# Building a Nanobody Interface on a YqzH-like Protein

## The surface to be covered

The patch that the binder covered was a loop rich in hydrophobic residues, flanked by helices that added aromatic rings and a few charged groups. It belonged to a YqzH-like protein from Halalkalibacter, and the binder was a nanobody. Every structure and every outcome below was computed by a structure prediction model, and nothing was measured in a laboratory.

Target sequence: MEQKFLQKQIRAVAKSYTEMEMGLPLSEQEEEHLLARIQKKLADGETGEVREIVHDVIYTFFTGQEED

Starting nanobody sequence: EVQLQASGGGFVQPGGSLRLSCAASGATSGTAAMGWFRQAPGKEREFVSAISSGVFGTHYYADSVKGRFTISRDNSKNTVYLQMNSLRAEDTATYYCAWLILPTPYSPELYWGQGTQVTVSS

A model of the two together, with the target as the first chain:
């Protein structure tokens, strides 16, 4: 459930960025990358709402601001 | 503010090639995607091709141009290119570049160029 829930959140948030504005759906490789980054943040004890974590990860991905 | 300058359009015979360029200036930090749309007279604007700015730099193409058009970018010049090969009469349109900017979280802004005319006719 957690993985399936996160995948739905990733798709919903990405839709508001690139897909809705330019019709650019995420690739499977992009979804896998984003899922892994979100799971790592949750495993590392990142606090806050899951939706906000998902949003921040996707924003930094598209703007080239990802940190490890 | 972002300003877009598109160029490279022209008149070409069927089967010919053209290369379009779109240079962006201004506040381009936060670019999430860059691409091309086109509009023929009496038709709605349609998607042609785009590149996302993410780590993978995914390339997107409309089915009607796959295999004939190639999108590329030069980040040092804030420029996106569209190489158009095997041109057909149906490709005749005004081509518009577009830049999707995320200047702040949750606040996408889509900028458009003036357009450059591509005419494919025998």

On the target, the loop ran from Thr18 through Met20, Met22, Leu24 and Pro25 to Ser27. Beside it stood helical residues: Tyr17, Gln29, Glu30 and His33, then His55, Tyr59, Phe61 and Phe62. In the starting design, the nanobody's framework residues Phe37 and Phe47 covered the target's methionine and leucine side chains. Its Ser52 and Thr58 hydrogen-bonded to the target's Glu30, and its long CDR3 loop reached towards Tyr17 and Tyr59. Each round tested one mutation on the incumbent, the best design so far.

## Round 1: A98Y

Ala98, early in the binder's CDR3, made only marginal contact with the target's Met22. A98Y put a large aromatic side chain with a hydroxyl there.

The variant ranked better and became the incumbent. Tyr98 itself only grazed the target's Pro25, but the whole pose shifted. Binder Phe37 moved from Met22 to Met20, Phe47 took up Met22, and Ser52 gained contact with Phe62. Tyr60 lost Leu24, and the backbone hydrogen bond from Leu102 to Tyr59 disappeared. The gain probably came from the new placement as a whole, since the new side chain's own contacts were too slight to explain it.

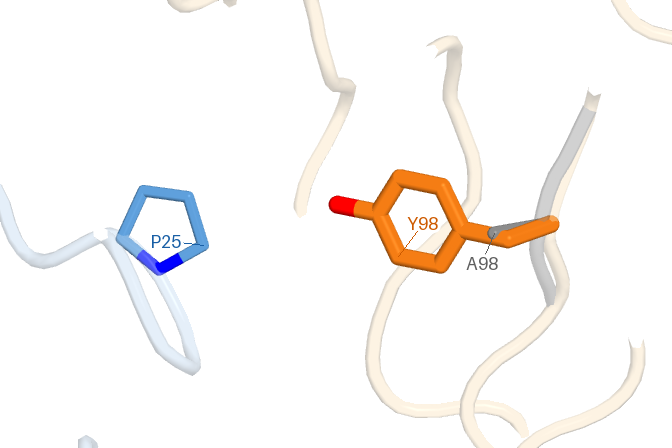
Close-up of A98Y, with the old binder laid onto the new pose: old side chain gray, new one orange, and the target's Pro25 blue. Throughout, dashed lines are the polar contacts of just the one model drawn; the text counts only contacts that most of the models share.

## Round 2: L100G

Leu100, in the middle of CDR3, rested against the target's Tyr17 and Leu24. L100G removed its side chain altogether.

By the model, this variant was far less likely to bind, and the incumbent stayed. The model gave no pose it trusted, so there were no new contacts to read. The likely reason is simple: glycine has no hydrophobic side chain to offer Tyr17 and Leu24.

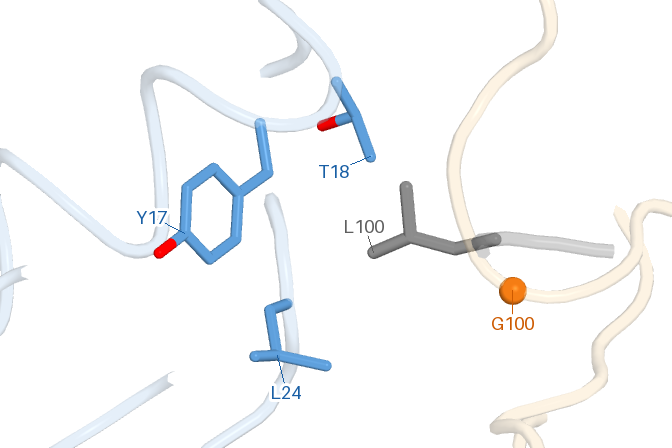
Close-up of L100G, laid onto the earlier design's pose, with the target's Tyr17, Thr18 and Leu24.

## Round 3: G30S

Gly30 sat in the binder's CDR1, at the fringe of the interface near the target's Thr63. G30S added a small polar side chain.

The variant ranked worse and was dropped. Ser30 stayed just within reach of Thr63, much as the glycine had been, so the contacts do not explain the drop.

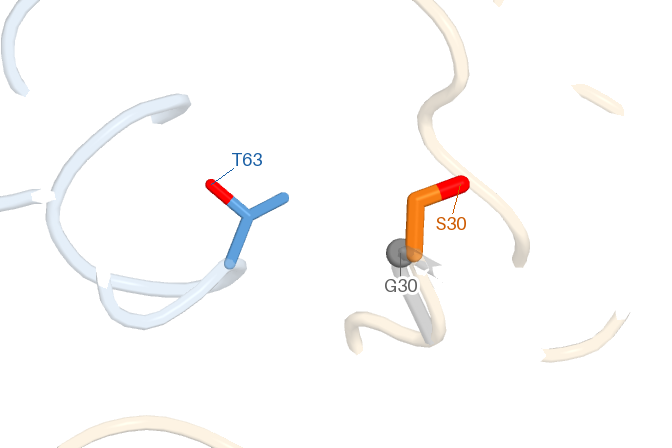
Close-up of G30S, with the target's Thr63.

## Round 4: P108A

Pro108, late in CDR3, lay against the ring of the target's Tyr17. P108A exchanged it for a smaller residue without proline's ring.

This one ranked better, and it replaced the incumbent. Ala108 still lay against Tyr17, while Leu100 lost its contact with Tyr17 and Leu110 lost Thr18. With contacts lost rather than gained, the list offers no direct explanation. A smaller, less constrained residue may simply have suited this tight spot better.

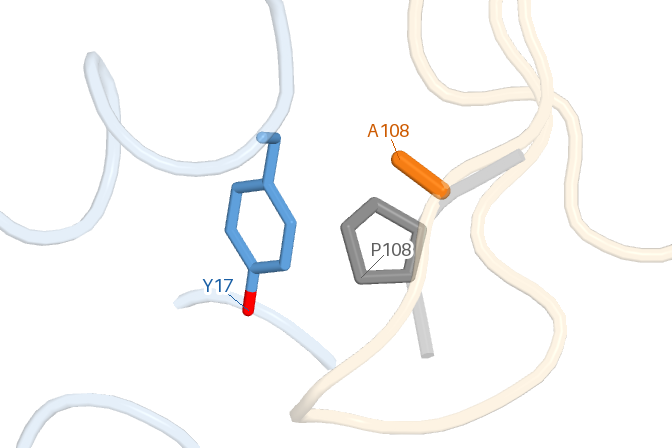
Close-up of P108A, with the target's Tyr17.

## Round 5: L102F

Leu102, another CDR3 residue, was held between the target's Tyr17 and Tyr59. L102F offered an aromatic ring in place of the leucine.

By the model, the variant was less likely to bind, and the incumbent held. Phe102 did reach more of the target, touching Leu24, Phe62 and Thr63 as well as the two tyrosines, and Leu100 gained Thr18. But Pro103 lost its backbone hydrogen bond to Tyr59, and Pro105 lost its contact with His55. The larger ring may have disturbed its neighbors in the loop, so broader contact did not mean a better rank.

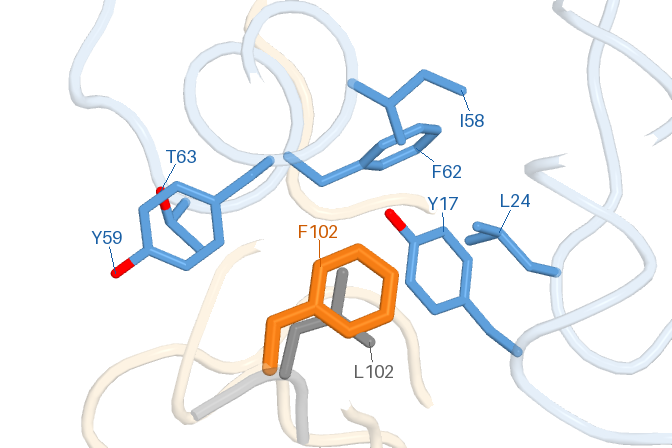
Close-up of L102F, with the target's Tyr17, Leu24, Ile58, Tyr59, Phe62 and Thr63.

## Round 6: P103V

Pro103, next along CDR3, made a backbone hydrogen bond to the target's Tyr59. P103V replaced it with a branched hydrophobic residue.

The variant ranked better and was carried forward as the incumbent. Val103 kept only a marginal contact with Tyr59, and the hydrogen bond was gone. Elsewhere, Leu100 gained Thr18 and Val55 lost Phe61. The contacts do not account for the improvement; a change in the loop's own flexibility is possible, but it was not shown.

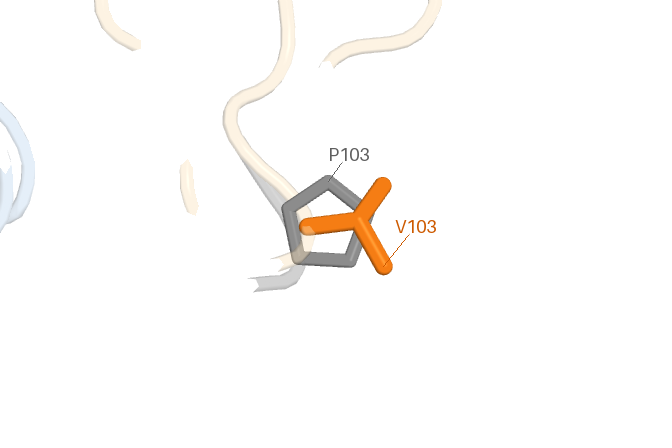
Close-up of P103V; no target residue is close enough to be drawn.

## Round 7: L100E

In the new incumbent, Leu100 sat against the target's Thr18 and Leu24. L100E put a negative charge at that position.

The model ranked it far worse, and the incumbent stayed. Glu100 touched the same two residues, so contact alone was not what mattered. Ala33 gained Pro25 and Val55 gained Phe61, but Tyr98 lost both its packing on Gly23 and its hydrogen bond to that residue's backbone. The likely cost was that of placing a charged group against the hydrophobic Leu24.

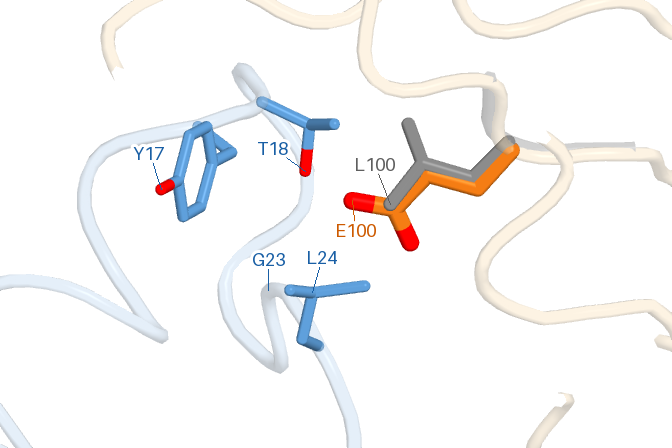
Close-up of L100E, with the target's Tyr17, Thr18, Gly23 and Leu24.

## Round 8: V55I

Val55, in the binder's CDR2, only skimmed the target's Phe61. V55I made the side chain slightly larger and kept it hydrophobic.

The rank hardly moved, so the incumbent was kept. Ile55 came near His33, Phe61 and Glu66 without settling firmly on any of them. Such a small change at the rim would be expected to matter little.

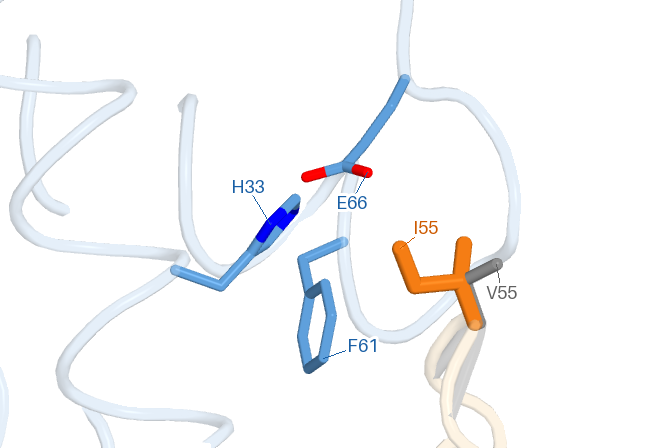
Close-up of V55I, with the target's His33, Phe61 and Glu66.

## Round 9: P105I

Pro105, in CDR3, packed against the target's His55 and Tyr59, while its backbone hydrogen-bonded to Tyr17 and His55. P105I replaced the ring with a flexible hydrophobic chain.

The variant ranked worse and was set aside. Ile105 kept all of those contacts, and Val55 even gained Phe61. What it lacked was proline's rigidity, which may have helped hold the loop in shape.

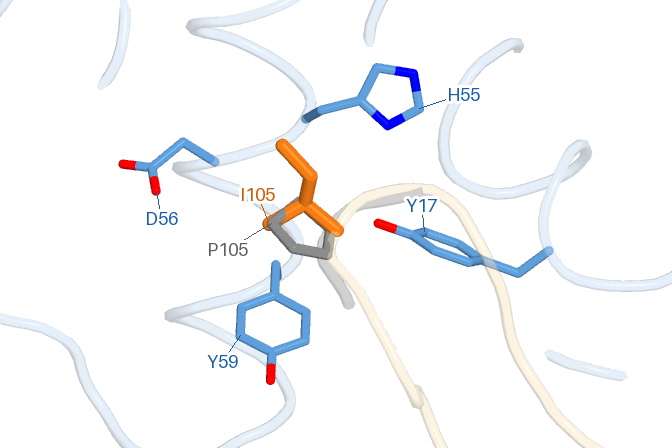
Close-up of P105I, with the target's Tyr17, His55, Asp56 and Tyr59.

## Round 10: F56Y

Phe56, in CDR2, was buried among the target's Gln29, Glu30, His33 and Phe61. F56Y kept the ring and added a hydroxyl.

By the model, the variant was about as likely to bind as the incumbent, which stayed in place. Tyr56 held the same neighbors and added a hydrogen bond to His33. The value of that bond may have been offset by the cost of burying a polar group.

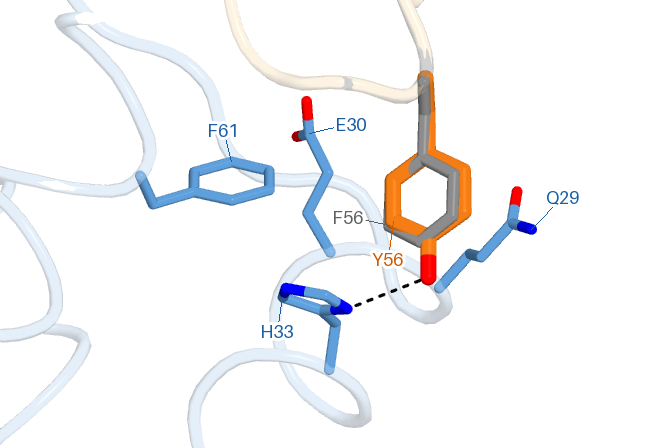
Close-up of F56Y, with the target's Gln29, Glu30, His33 and Phe61.

## Round 11: L100I

Leu100 came up again, still resting on the target's Thr18 and Leu24. L100I kept the size and hydrophobicity but moved the branch point of the side chain.

It ranked worse, and the incumbent survived. Ile100 held Thr18 and Leu24 and added Met20; Ala33 gained Pro25, and Leu102 gained Leu24. Tyr98, however, again lost its packing and its hydrogen bond at Gly23. The site seems sensitive to side-chain shape as well as to hydrophobicity.

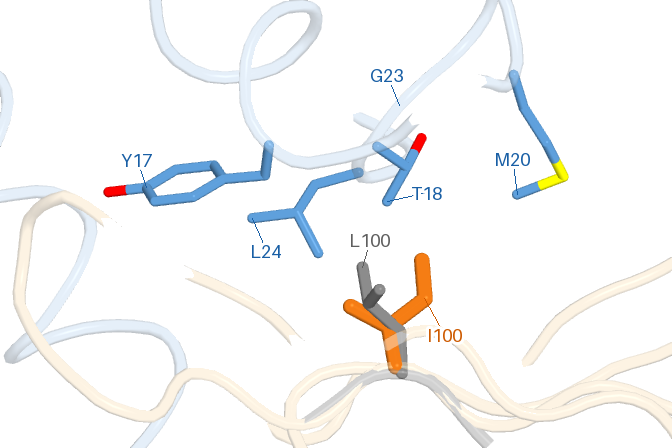
Close-up of L100I, with the target's Tyr17, Thr18, Met20, Gly23 and Leu24.

## Round 12: L102F, now beside Val103

L102F was tried a second time, with Val103 now its neighbor. Leu102 still lay against the target's Tyr17 and Tyr59.

This time the rank was about level with the incumbent's, which was retained. Phe102 again added Phe62 and Thr63. Arg45 gained Met20, Tyr106 gained Glu52, and Pro105 again lost His55. The Pro103 hydrogen bond lost in the earlier attempt was already absent here, which may be why the mutation cost less.

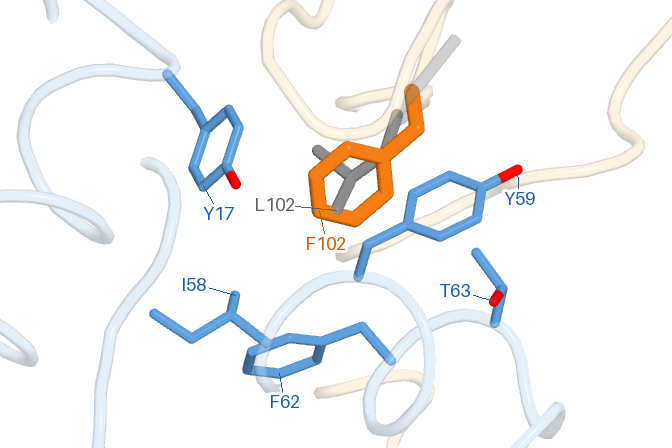
Close-up of L102F, with the target's Tyr17, Ile58, Tyr59, Phe62 and Thr63.

## Round 13: A108M

Ala108, brought in by an earlier round, lay against the target's Tyr17. A108M gave it a long, flexible hydrophobic side chain.

The variant ranked far worse, and the incumbent stood. Met108 still met Tyr17, and Val55 gained Phe61. The longer side chain was probably too bulky for a place where alanine had fitted.

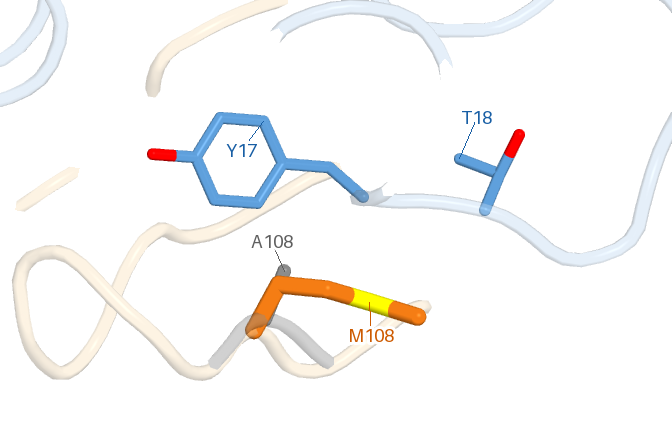
Close-up of A108M, with the target's Tyr17 and Thr18.

## Round 14: L110K

Leu110, near the end of CDR3, made light contact with the target's Thr18 and Met20. L110K brought in a long, positively charged side chain.

By the model, it was far less likely to bind, and the incumbent remained. Lys110 drifted towards Tyr17 and Glu19, again with only light contact. Thr58 gained Ser27, but Tyr98 lost its hold on Gly23. Trading a hydrophobic side chain for a charged one was probably costly, and nearby Glu19 did not make up for it.

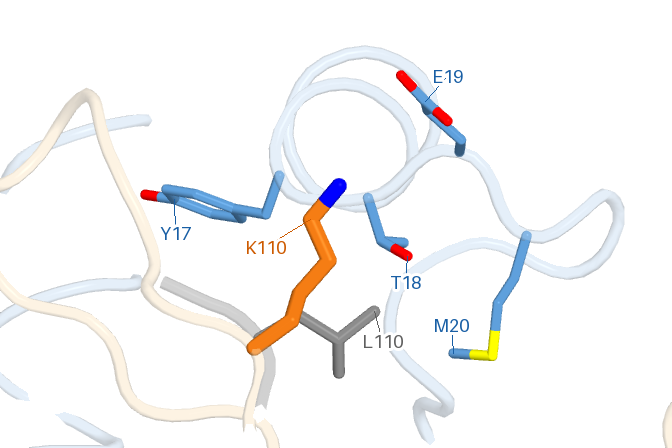
Close-up of L110K, with the target's Tyr17, Thr18, Glu19 and Met20.

## Round 15: P105V

Pro105 still packed against the target's His55 and Tyr59, with backbone hydrogen bonds to Tyr17 and His55. P105V tried a smaller branched residue than the earlier isoleucine.

The variant ranked far worse, so the incumbent was unchanged. Val105 kept the hydrogen bonds and Tyr59 but lost its packing on His55, while Val55 gained Phe61. As with isoleucine, the loss of proline's rigidity may have counted.

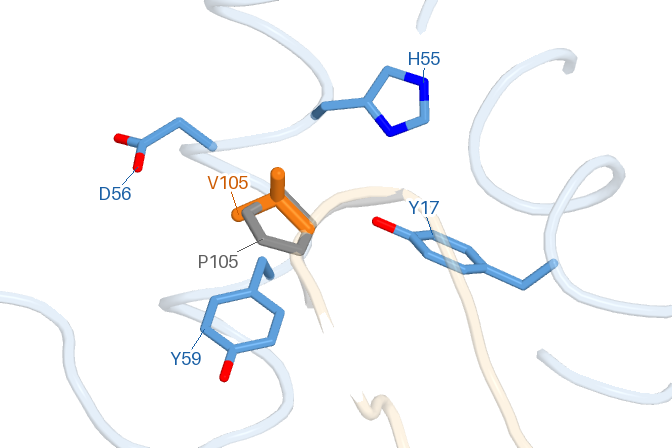
Close-up of P105V, with the target's Tyr17, His55, Asp56 and Tyr59.

## Round 16: S107K

Ser107, in CDR3, came only marginally close to the target's Tyr17. S107K made the side chain long and positively charged.

The rank was essentially unchanged, and the incumbent was kept. Lys107 was no more engaged with Tyr17 than the serine had been, which fits a position with little influence on the interface.

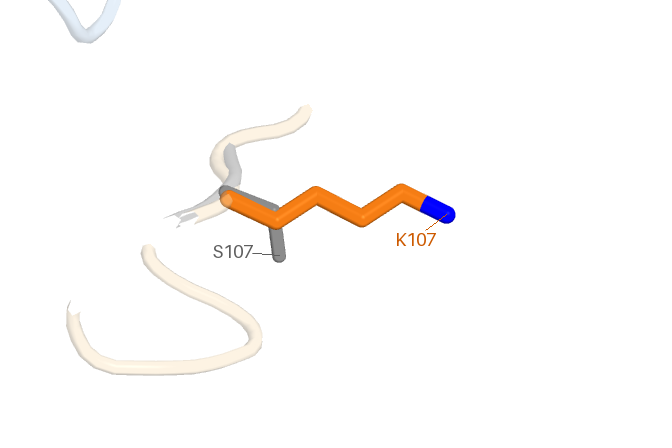
Close-up of S107K; no target residue is close enough to be drawn.

## Round 17: T104L

Thr104, between Val103 and Pro105, lightly touched the target's Tyr17 and Tyr59. T104L made it larger and fully hydrophobic.

The model ranked it far worse, and the incumbent was not replaced. Leu104 packed firmly against Tyr59, Leu102 gained Ile58, Tyr106 gained Glu52, and Val55 gained Phe61. Pro105, however, lost its hydrogen bond to Tyr17 and its packing on both His55 and Tyr59. The bulkier leucine probably displaced its neighbor.

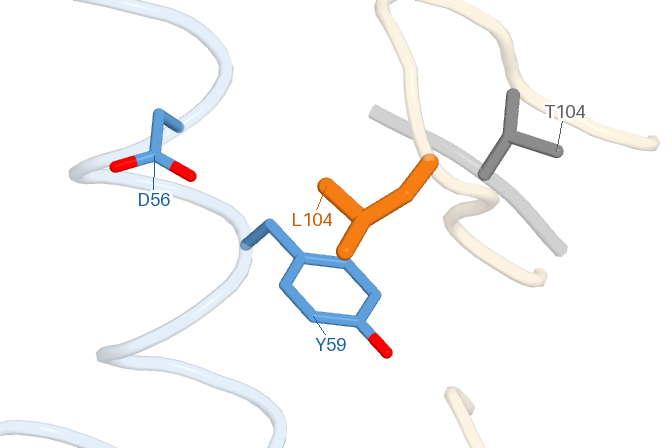
Close-up of T104L, with the target's Asp56 and Tyr59.

## The design that came through

The best design overall carried A98Y, P108A and P103V, and by the model it was far more likely to bind than the starting nanobody.

Final nanobody sequence: EVQLQASGGGFVQPGGSLRLSCAASGATSGTAAMGWFRQAPGKEREFVSAISSGVFGTHYYADSVKGRFTISRDNSKNTVYLQMNSLRAEDTATYYCYWLILVTPYSAELYWGQGTQVTVSS

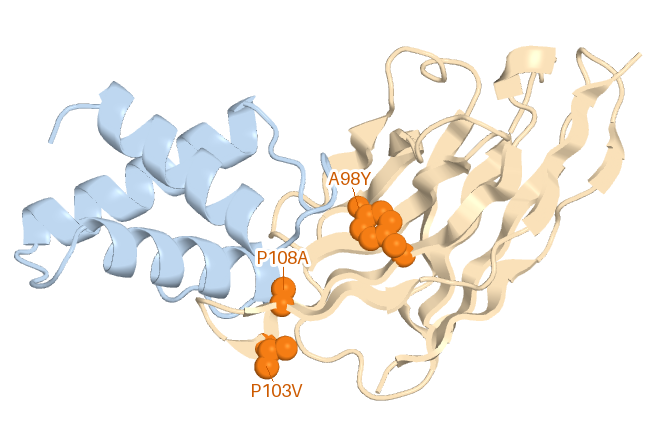
The whole final complex, target pale blue and binder pale orange, with the side chains that differ from the start as orange spheres.

## What this target wants from a binder

The predictions favored a CDR3 that met the target's Tyr17, Leu24 and Tyr59 with compact, well-fitted hydrophobic residues. Position 100 called for leucine: glycine, glutamate and isoleucine all ranked lower. Position 102 accepted leucine, while phenylalanine ranked worse beside Pro103 and about level beside Val103. Proline was favored at 105 over isoleucine and valine, and threonine at 104 over bulkier leucine. Position 108 wanted something small, with alanine ahead of both proline and methionine. At 110, leucine was favored over charged lysine.

Tyrosine at 98 and valine at 103 were also favored, though their contacts do not fully say why. In CDR2, an aromatic residue at 56 suited the pocket formed by Gln29, Glu30, His33 and Phe61, with or without a hydroxyl. Ser52 and Thr58 hydrogen-bonded to Glu30 in the final model, but neither was varied, so their importance remains untested. Positions 55 and 107 tolerated the changes tried, while glycine was preferred to serine at 30.

The predictions advise against putting charge at 100 or 110, adding bulk at 104 or 108, or replacing Pro105. They also caution against judging a variant by added contacts: Val55 regained Phe61 in several variants that ranked worse.